The target was an ATP-binding protein, possibly a single domain of it, with this sequence: MTDADGQRDESGSGPVSIGRMTLYPEPESVARARRWFRKFLDPYDLSCSLDDCVLMISELVTNAILYGEAEDEWRVRVEWWRVNEALRVDVHNPGFPAHVRMRQPTADEAHGRGLCLVNELSDSWSAGPSPFGGTVVSFLVDGAWKS

The starting design was a minibinder of 94 residues: MIELTKEEEKFIRKVATEAAGPYLKSIFKEGGEEAQEKLVSFLKEALEDFRAGKKVSFDAAEEKIENIIKSLGLSPGAFDEESLREALDLLKSR

The predicted pose of the binder on its target:
Amino acid sequence: MTDADGQRDESGSGPVSIGRMTLYPEPESVARARRWFRKFLDPYDLSCSLDDCVLMISELVTNAILYGEAEDEWRVRVEWWRVNEALRVDVHNPGFPAHVRMRQPTADEAHGRGLCLVNELSDSWSAGPSPFGGTVVSFLVDGAWKS
Amino acid sequence: MIELTKEEEKFIRKVATEAAGPYLKSIFKEGGEEAQEKLVSFLKEALEDFRAGKKVSFDAAEEKIENIIKSLGLSPGAFDEESLREALDLLKSR
């Protein structure tokens, strides 16, 4: 039943939403994102560095606030998921233009986009168009869960 | 019945999101009438301050909500758009 493994994986192993937050594009929201993420993750027994994740979220939220150019009322959306043994964090940035193409960034690109911590501390990261409009930046931390 | 202008509704949505966001799901899924009444009372106070031209500190508002949540034995949950909508509807029904 080797074919069934692929089918069962697709139907039974999707990302599990753990939590999300919505932030207005104000400097105070960076500190709020840090406090809320820590509070949401406090009940979980993590194998990864929560401090590193908080730094990466701070960098992404700061970038969203500094470079957002929304024409309407806009909010930064942060969602985090369990994906097998990994933690995935998506930061949706509706203020950026929607024409950003998904690709694997280089270290030089990360520096030019102010994403040095995400590039250094995550196991992988990417950026692309958000279904909510604008851009989503995502990072992944492998082996994040103790259980 | 409380009627909100568009500007007031935008402000209250922001207060609920910024001060109570981590707790909205817990309040509406686990907290029952007591938790919901305390949230709505807090939002009504925020509305009164807004109408009076007073500046609202969202950090102070978050601390006040956190104390309410602790007094009721609730834990943080996720931000939830349905619960935000329910909070606004409940405020308006007062």
């Amino acid at each position: 039943m080797t074919d069934a493994d692929g089918q069962r994986d697709e139907s039974g192993s999707g990302p599990v939403s753990i939590g999300r937050m919505t932030l207005y594009p104000e400097p105070e929201s960076v500190a709020r994102a840090r406090r809320w993420f820590r509070k949401f993750l406090d009940p979980y027994d993590l194998s990864c560095s929560l401090d590193d994740c908080v730094l990466m979220i701070s960098e992404l939220v700061t970038n969203a606030i500094l470079y957002g150019e929304a024409e309407d009322e806009w909010r930064v959306r942060v969602e985090w998921w369990r994906v097998n043994e990994a933690l995935r964090v998506d930061v949706h940035n509706p203020g950026f233009p929607a024409h950003v193409r998904m690709r694997q960034p280089t270290a030089d690109e990360a520096h030019g986009r102010g994403l040095c911590l995400v590039n250094e501390l995550s196991d992988s990261w990417s950026a692309g168009p958000s279904p909510f409009g604008g851009t989503v930046v995502s990072f992944l931390v492998d082996g994040a869960w103790k259980s | 019945m409380i009627e909100l202008t568009k500007e007031e509704e935008k402000f209250i949505r922001k207060v609920a999101t910024e001060a109570a966001g981590p707790y909205l799901k817990s309040i509406f899924k686990e907290g029952g009438e007591e938790a919901q009444e305390k949230l709505v009372s807090f939002l009504k106070e925020a509305l009164e301050d807004f109408r009076a031209g007073k500046k609202v500190s969202f950090d102070a508002a978050e601390e006040k909500i956190e104390n309410i949540i602790k007094s009721l034995g609730l834990s943080p949950g996720a931000f939830d758009e349905e619960s935000l909508r329910e909070a606004l509807d409940l405020l308006k029904s007062r």

The site on the target combined a strand running from G19 to L23, a loop carrying Y24 and E26, and a helix presenting S29, R32, R35, W36, K39 and F40, with E73 and R75 on another loop. It was rich in basic residues, with aromatic side chains among them. Every structure and binding effect described here was predicted by computation, and none was measured.

The starting binder laid its first helix across the target's T22, Y24, E26 and R32, and its fourth helix faced the target's R32, R35, W36 and K39 with a row of acidic side chains. Binder loops reached the target's F40 and the strand, and the fifth helix met the target's R75. Each step made one or more replacements in the baseline, meaning the best design up to that point.

The first step, F58L in the binder's fourth helix, ranked higher than the starting design. The phenylalanine had only grazed the target's R32, whereas the leucine packed against it. A smaller, branched side chain may have fitted more easily beside the aliphatic stem of the arginine. Elsewhere, the binder's E18 lost a backbone hydrogen bond to R32 but no longer sat close to the like charge of the target's E26, and the binder's K10 drew back from the target's E73. L58 was carried forward.

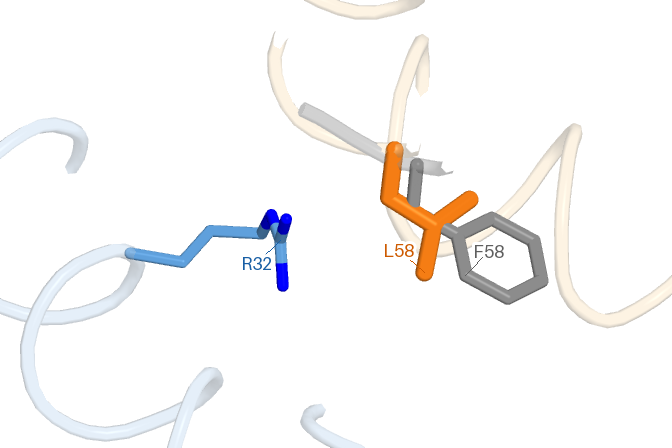
F58L beside the target's R32, with the old side chain in gray, the new one in orange and the target in blue. The close-ups each come from a single predicted structure, whose polar contacts are dashed; the text goes by what most predictions agree on, which may be fewer bonds.

D80W, in the loop leading into the binder's fifth helix, scored below the baseline. The aspartate had made no steady contact with the target, and the tryptophan merely brushed the target's R20, so a large ring was added with little to bury it against. The binder's T17 also lost its packing on the target's T22, and the binder's D59 lost its salt bridge to the target's R35. D80 was kept.

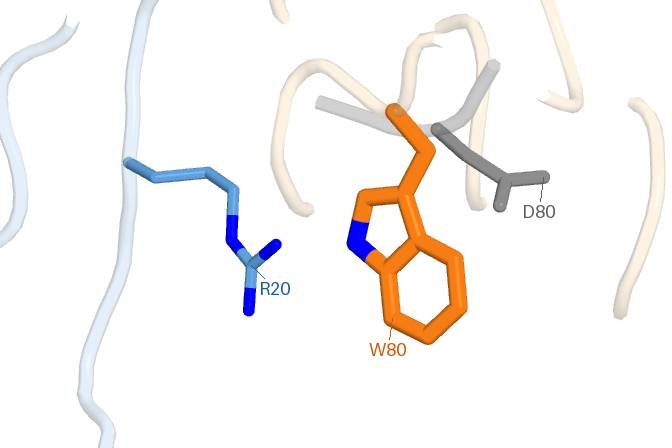
D80W and the target's R20.

T17V, in the binder's first helix, was strongly favored by the calculation. The threonine had packed on the target's T22 and Y24, and the valine packed on Y24 and R75. These two side chains have nearly the same shape, with a methyl standing in for a hydroxyl, so the likely gain was a fully nonpolar surface against the tyrosine ring and the arginine stem. The binder's R13 also formed a salt bridge with the target's E73. The improvement came even though the binder's D59 lost its salt bridges and its E18 lost a hydrogen bond to the backbone of the target's Y24. V17 joined the baseline.

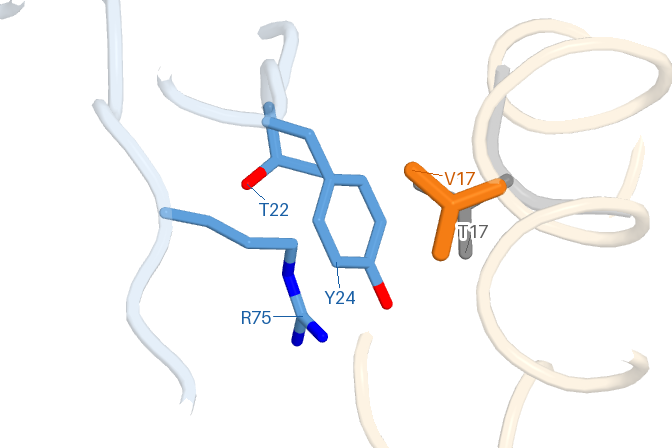
T17V among the target's T22, Y24 and R75.

The next step, P76H, underperformed in silico. The proline, in a binder loop, had packed on the target's F40, and the histidine did the same. A more polar ring may have been a poorer partner for phenylalanine, although the contacts themselves showed no loss, and the binder's D59 even regained its bridge to the target's R35. The proline stayed.

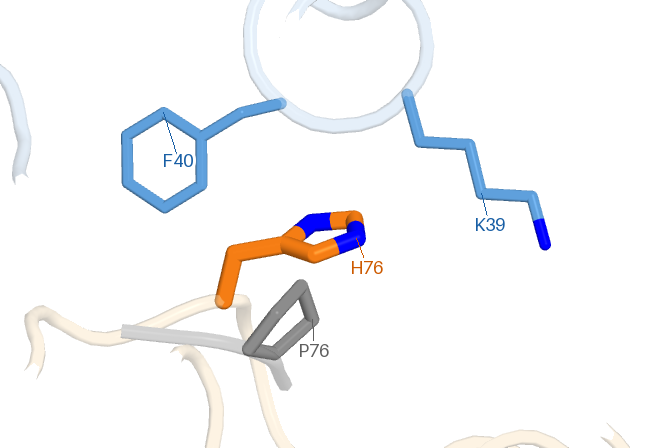
P76H with the target's K39 and F40.

E66D, in the binder's fourth helix, was expected to hurt binding. Both glutamate and aspartate formed a salt bridge with the target's K39, and the variant also recovered the bridges from the binder's D59 to the target's R32 and R35, so the contacts did not explain the drop. Aspartate has a shorter reach and is less comfortable in a helix, and either could have mattered. The baseline retained E66.

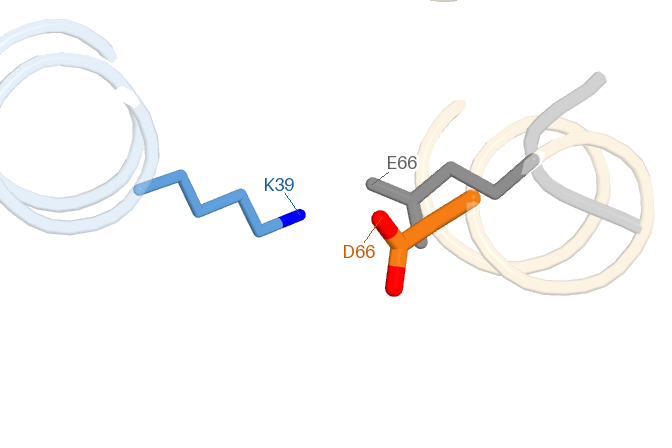
E66D facing the target's K39.

E18Y, in the binder's first helix, ranked far lower. The glutamate had packed on the target's Y24 and R32 and formed a salt bridge with R32, while lying close to the like-charged E26. With tyrosine there was no reliable model of the complex, and therefore no new contacts to inspect. A bulky ring was plausibly hard to accommodate between these polar side chains. It was not adopted.

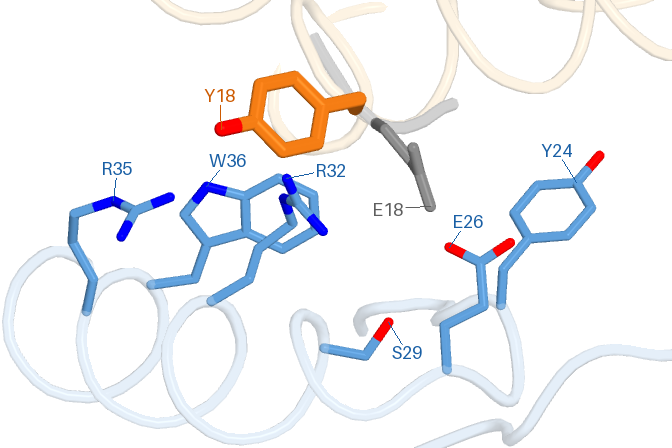
E18Y laid onto the earlier design's pose, with the target's Y24, E26, S29, R32, R35 and W36.

V17S and G77V, made together, scored far below the baseline. The binder's V17 had packed on the target's Y24 and R75, and its loop residue G77 had lain at the fringe of the target's R20 and F40. The variant could not be placed on the target with confidence. Serine would have given up nonpolar packing, and valine could have crowded or strained a loop that had used glycine, but the two effects could not be separated. Both replacements were dropped.

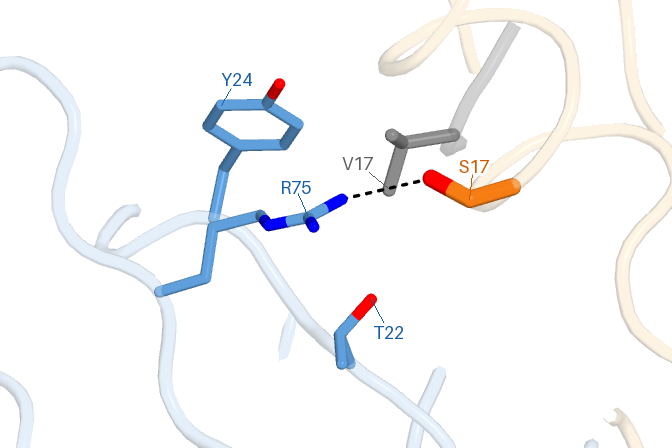
V17S with the target's T22, Y24 and R75.

K10F, earlier in the binder's first helix, ranked about level with the baseline. The lysine had made only marginal contact with the target's E73, while the phenylalanine packed on both E73 and Y24. The binder's V17 also picked up the target's T22, and its D59 bridged to the target's R35. These additions brought no clear benefit, perhaps because a ring at the rim of the interface remained partly exposed. K10 was left in place.

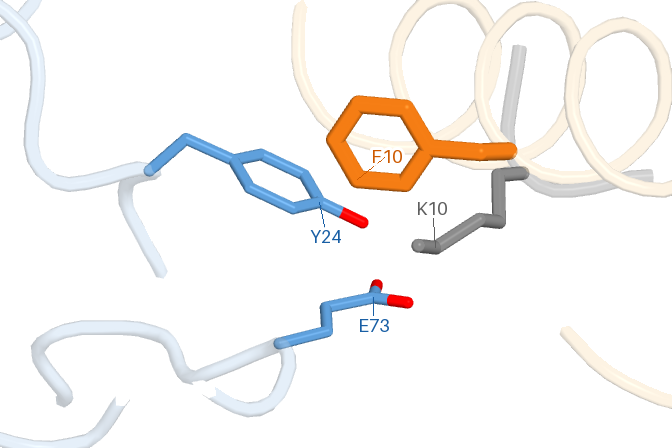
K10F near the target's Y24 and E73.

P22K, in the loop after the binder's first helix, was heavily disfavored by the calculation. The proline had packed on the target's W36 and F40, and the lysine variant gave no dependable binding pose. Proline offers aromatic rings a compact nonpolar face and also restrains its own backbone. Lysine presumably sacrificed both properties while bringing positive charge toward a helix that was already basic. P22 remained.

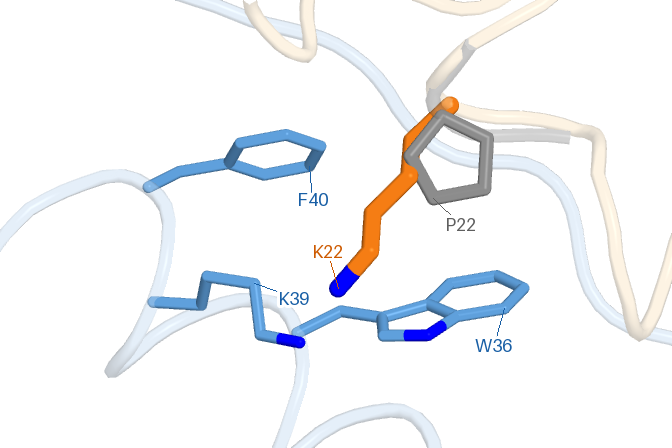
P22K laid onto the earlier design's pose, with the target's W36, K39 and F40.

V17W underperformed by a wide margin in silico. In place of the valine's packing on the target's Y24 and R75, there was no trustworthy interface to examine. Since valine had improved on the similarly sized threonine, the position seemed to reward nonpolar character only within a limited space, which an indole would probably overfill. The baseline kept its valine.

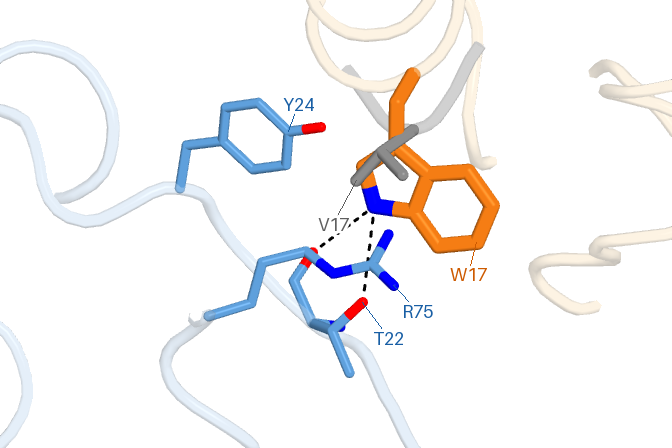
V17W set against the target's T22, Y24 and R75.

E18P was expected to hurt binding severely. It removed the glutamate that had packed on the target's Y24 and paired with R32, and the resulting complex was too uncertain to interpret. Proline cannot reach out to polar partners, and it lacks the backbone NH that a helix needs, so it may also have distorted the binder's first helix. This replacement was discarded.

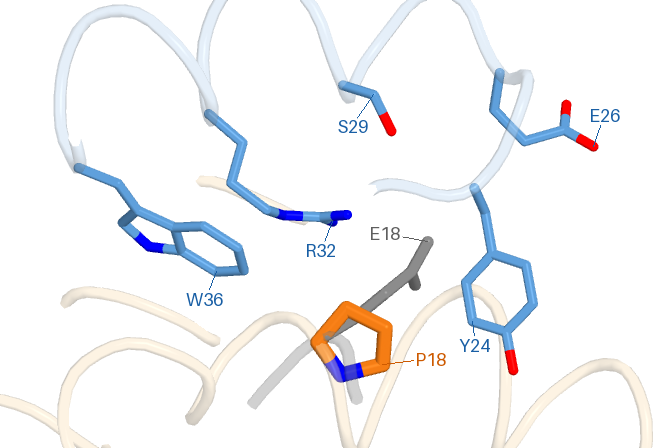
E18P with the target's Y24, E26, S29, R32 and W36.

P76I outperformed the baseline in silico. Where the proline had packed only on the target's F40, the isoleucine packed on both F40 and K39, and the binder's E62 gained a salt bridge to K39. Unlike the histidine tried earlier, isoleucine offered a wholly nonpolar side chain, which probably suited the surface formed by the phenyl ring and the lysine's methylenes. I76 became part of the baseline.

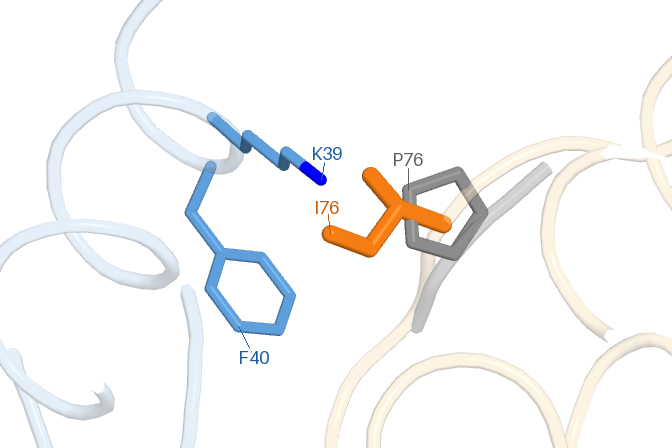
P76I alongside the target's K39 and F40.

I76E ranked much lower than this new baseline. The glutamate still packed on the target's K39 and F40, but it formed no salt bridge with the lysine. The binder's Y23 gained a hydrogen bond to K39, while its E62 lost the bridge to that residue and its E18 lost a backbone hydrogen bond to the target's R32. Taken with histidine and isoleucine, the result suggested that position 76 needed nonpolar contact, despite the positive charge nearby. I76 was retained.

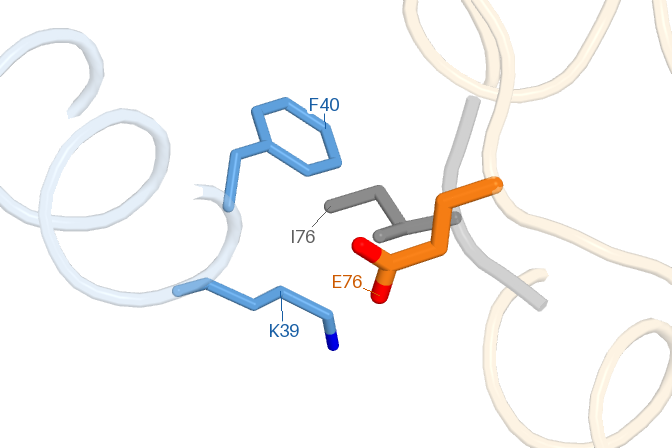
I76E next to the target's K39 and F40.

E66W was strongly disfavored by the calculation. The binder's glutamate had formed a salt bridge with the target's K39, and the tryptophan only packed against it. The binder's Y23 again hydrogen-bonded to K39, and its R13 lost the bridge to the target's E73. Packing was apparently no substitute for charge pairing here, and since aspartate had also fallen short, both the charge and the length of glutamate seemed to count. E66 stayed.

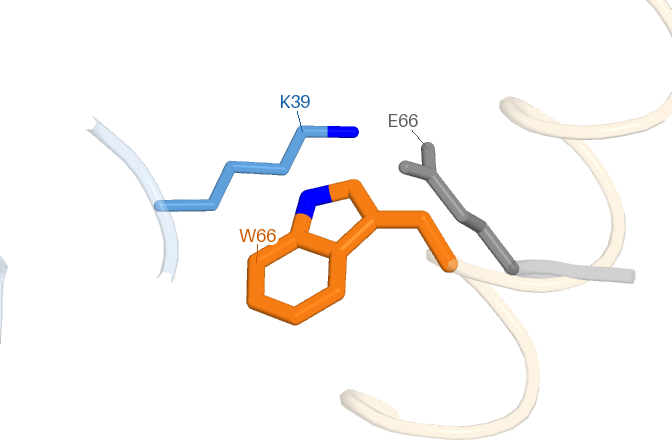
E66W and the target's K39.

The pair R13Y and F79E scored far below the baseline. In the binder's first helix, R13 had packed on and formed a salt bridge with the target's E73, whereas the tyrosine packed on and hydrogen-bonded to the target's R75. In the binder's loop, E79 kept the phenylalanine's backbone hydrogen bonds to the target's R20 and its packing along R20, M21 and T22, and added hydrogen bonds to T22. Elsewhere, the binder's V17 lost the target's R75, its A78 lost R20, and its E18 lost a backbone hydrogen bond to R32. The new hydrogen bonds may not have repaid a lost ion pair and a lost aromatic ring, but neither replacement was tested alone. Neither was kept.

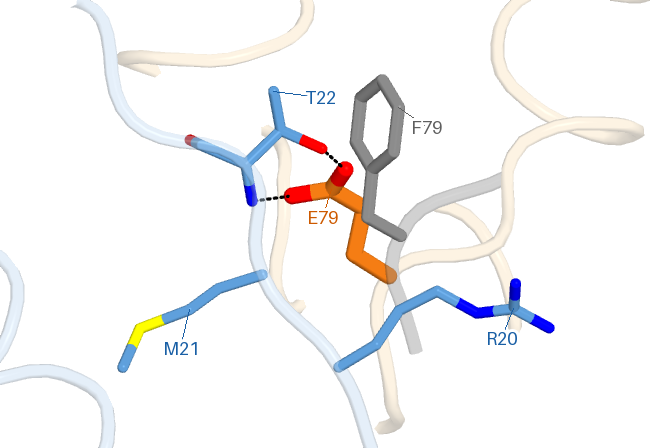
F79E along the target's R20, M21 and T22.

E18Y combined with E62D also ranked far lower. The binder's E18 had engaged the target's Y24 and R32, and its E62, in the fourth helix, had bridged to the target's R35 and K39 while packing on and hydrogen-bonding to W36. No credible pose emerged for the variant. Because E18Y had done the same by itself in an earlier baseline, this step revealed little about shortening E62. Both glutamates were left as they were.

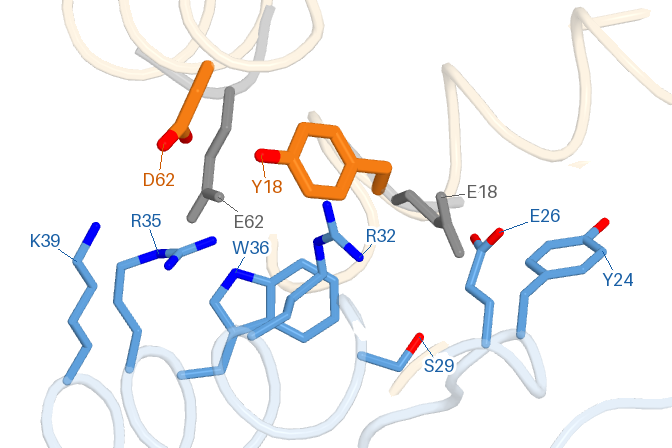
E18Y and E62D laid onto the earlier design's pose, with the target's Y24, E26, S29, R32, R35, W36 and K39.

E81W, in the binder's fifth helix, was expected to hurt binding greatly. The glutamate had formed a salt bridge with the target's R75, and with tryptophan the calculation did not settle on a convincing complex. Loss of the charge pair could have been responsible, as could extra bulk near the arginine on which the binder's V17 packed. E81 was preserved.

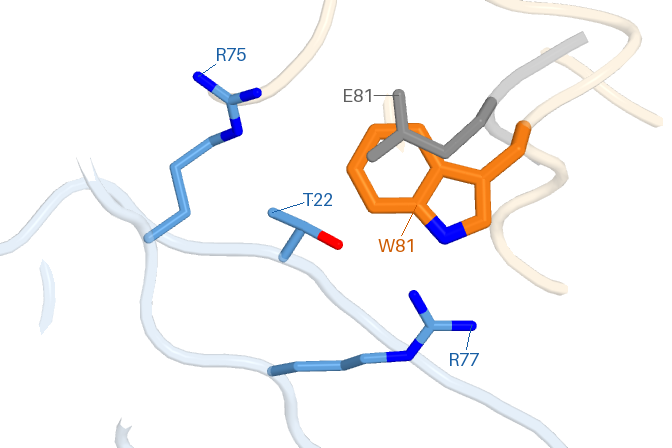
E81W with the target's T22, R75 and R77.

E18Q together with S83A was favored by the calculation. The binder's E18 had paired with the target's R32 at the cost of lying near the target's E26. Glutamine gave up that salt bridge but kept the packing on Y24 and R32 and the backbone hydrogen bond to R32. It also packed on the target's L23 and hydrogen-bonded to E26, S29 and the backbone of Y24. An amide of the same length can both donate and accept hydrogen bonds, which plausibly suited this mixed-charge spot better than a carboxylate, tyrosine or proline. The binder's E62 traded the target's K39 for R32, and its A78 lost contact with the target's G19.

Position 83, in the binder's fifth helix, had no steady target contact as either serine or alanine, though alanine may have stabilized the helix. The new contacts pointed toward Q18, but the gain could be assigned only to the pair, and both were carried forward.

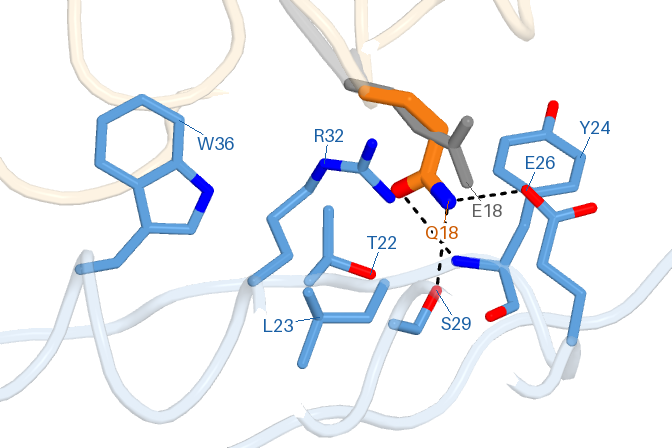
E18Q among the target's T22, L23, Y24, E26, S29, R32 and W36.

That variant was the best design overall. It carried T17V, E18Q, F58L, P76I and S83A, ranked far higher than the starting design and had a confidently predicted interface.

Its sequence was: MIELTKEEEKFIRKVAVQAAGPYLKSIFKEGGEEAQEKLVSFLKEALEDFRAGKKVSLDAAEEKIENIIKSLGLSIGAFDEEALREALDLLKSR

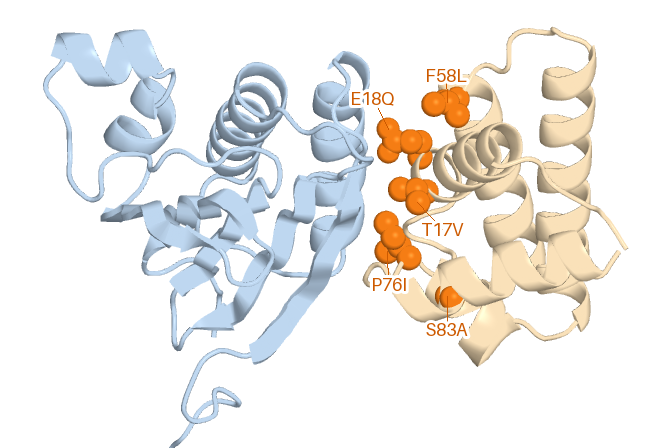
The whole final complex, with the target in pale blue, the binder in pale orange and the side chains that differ from the start as orange spheres.

Against this target, the predictions favored compact nonpolar side chains on the aromatic patches: valine at binder position 17 against the target's Y24 and R75, proline at 22 against W36 and F40, and isoleucine at 76 against K39 and F40. Leucine was preferred to phenylalanine at binder position 58, near the target's R32. At binder position 18, glutamine, introduced along with A83, supplied a neutral hydrogen-bonding group for the target's Y24, E26 and S29.

Around these contacts, the favored designs matched the target's charges. Glutamates at binder positions 66 and 81 paired with the target's K39 and R75. The binder's D59 and E62 faced the target's R32 and R35, and its R13 and K14 met the target's E73 and E26, while its F79 lay along the target's strand, though none of these five was tested in isolation.

The predictions argued against large aromatics at binder positions 17, 18, 66, 80 and 81, proline at 18, lysine at 22, polar or charged side chains at 76, and a shorter acid at 66. Extra contacts alone did not reliably raise a design's rank, and the calculation tended to prefer side chains whose size and polarity matched the patch they covered.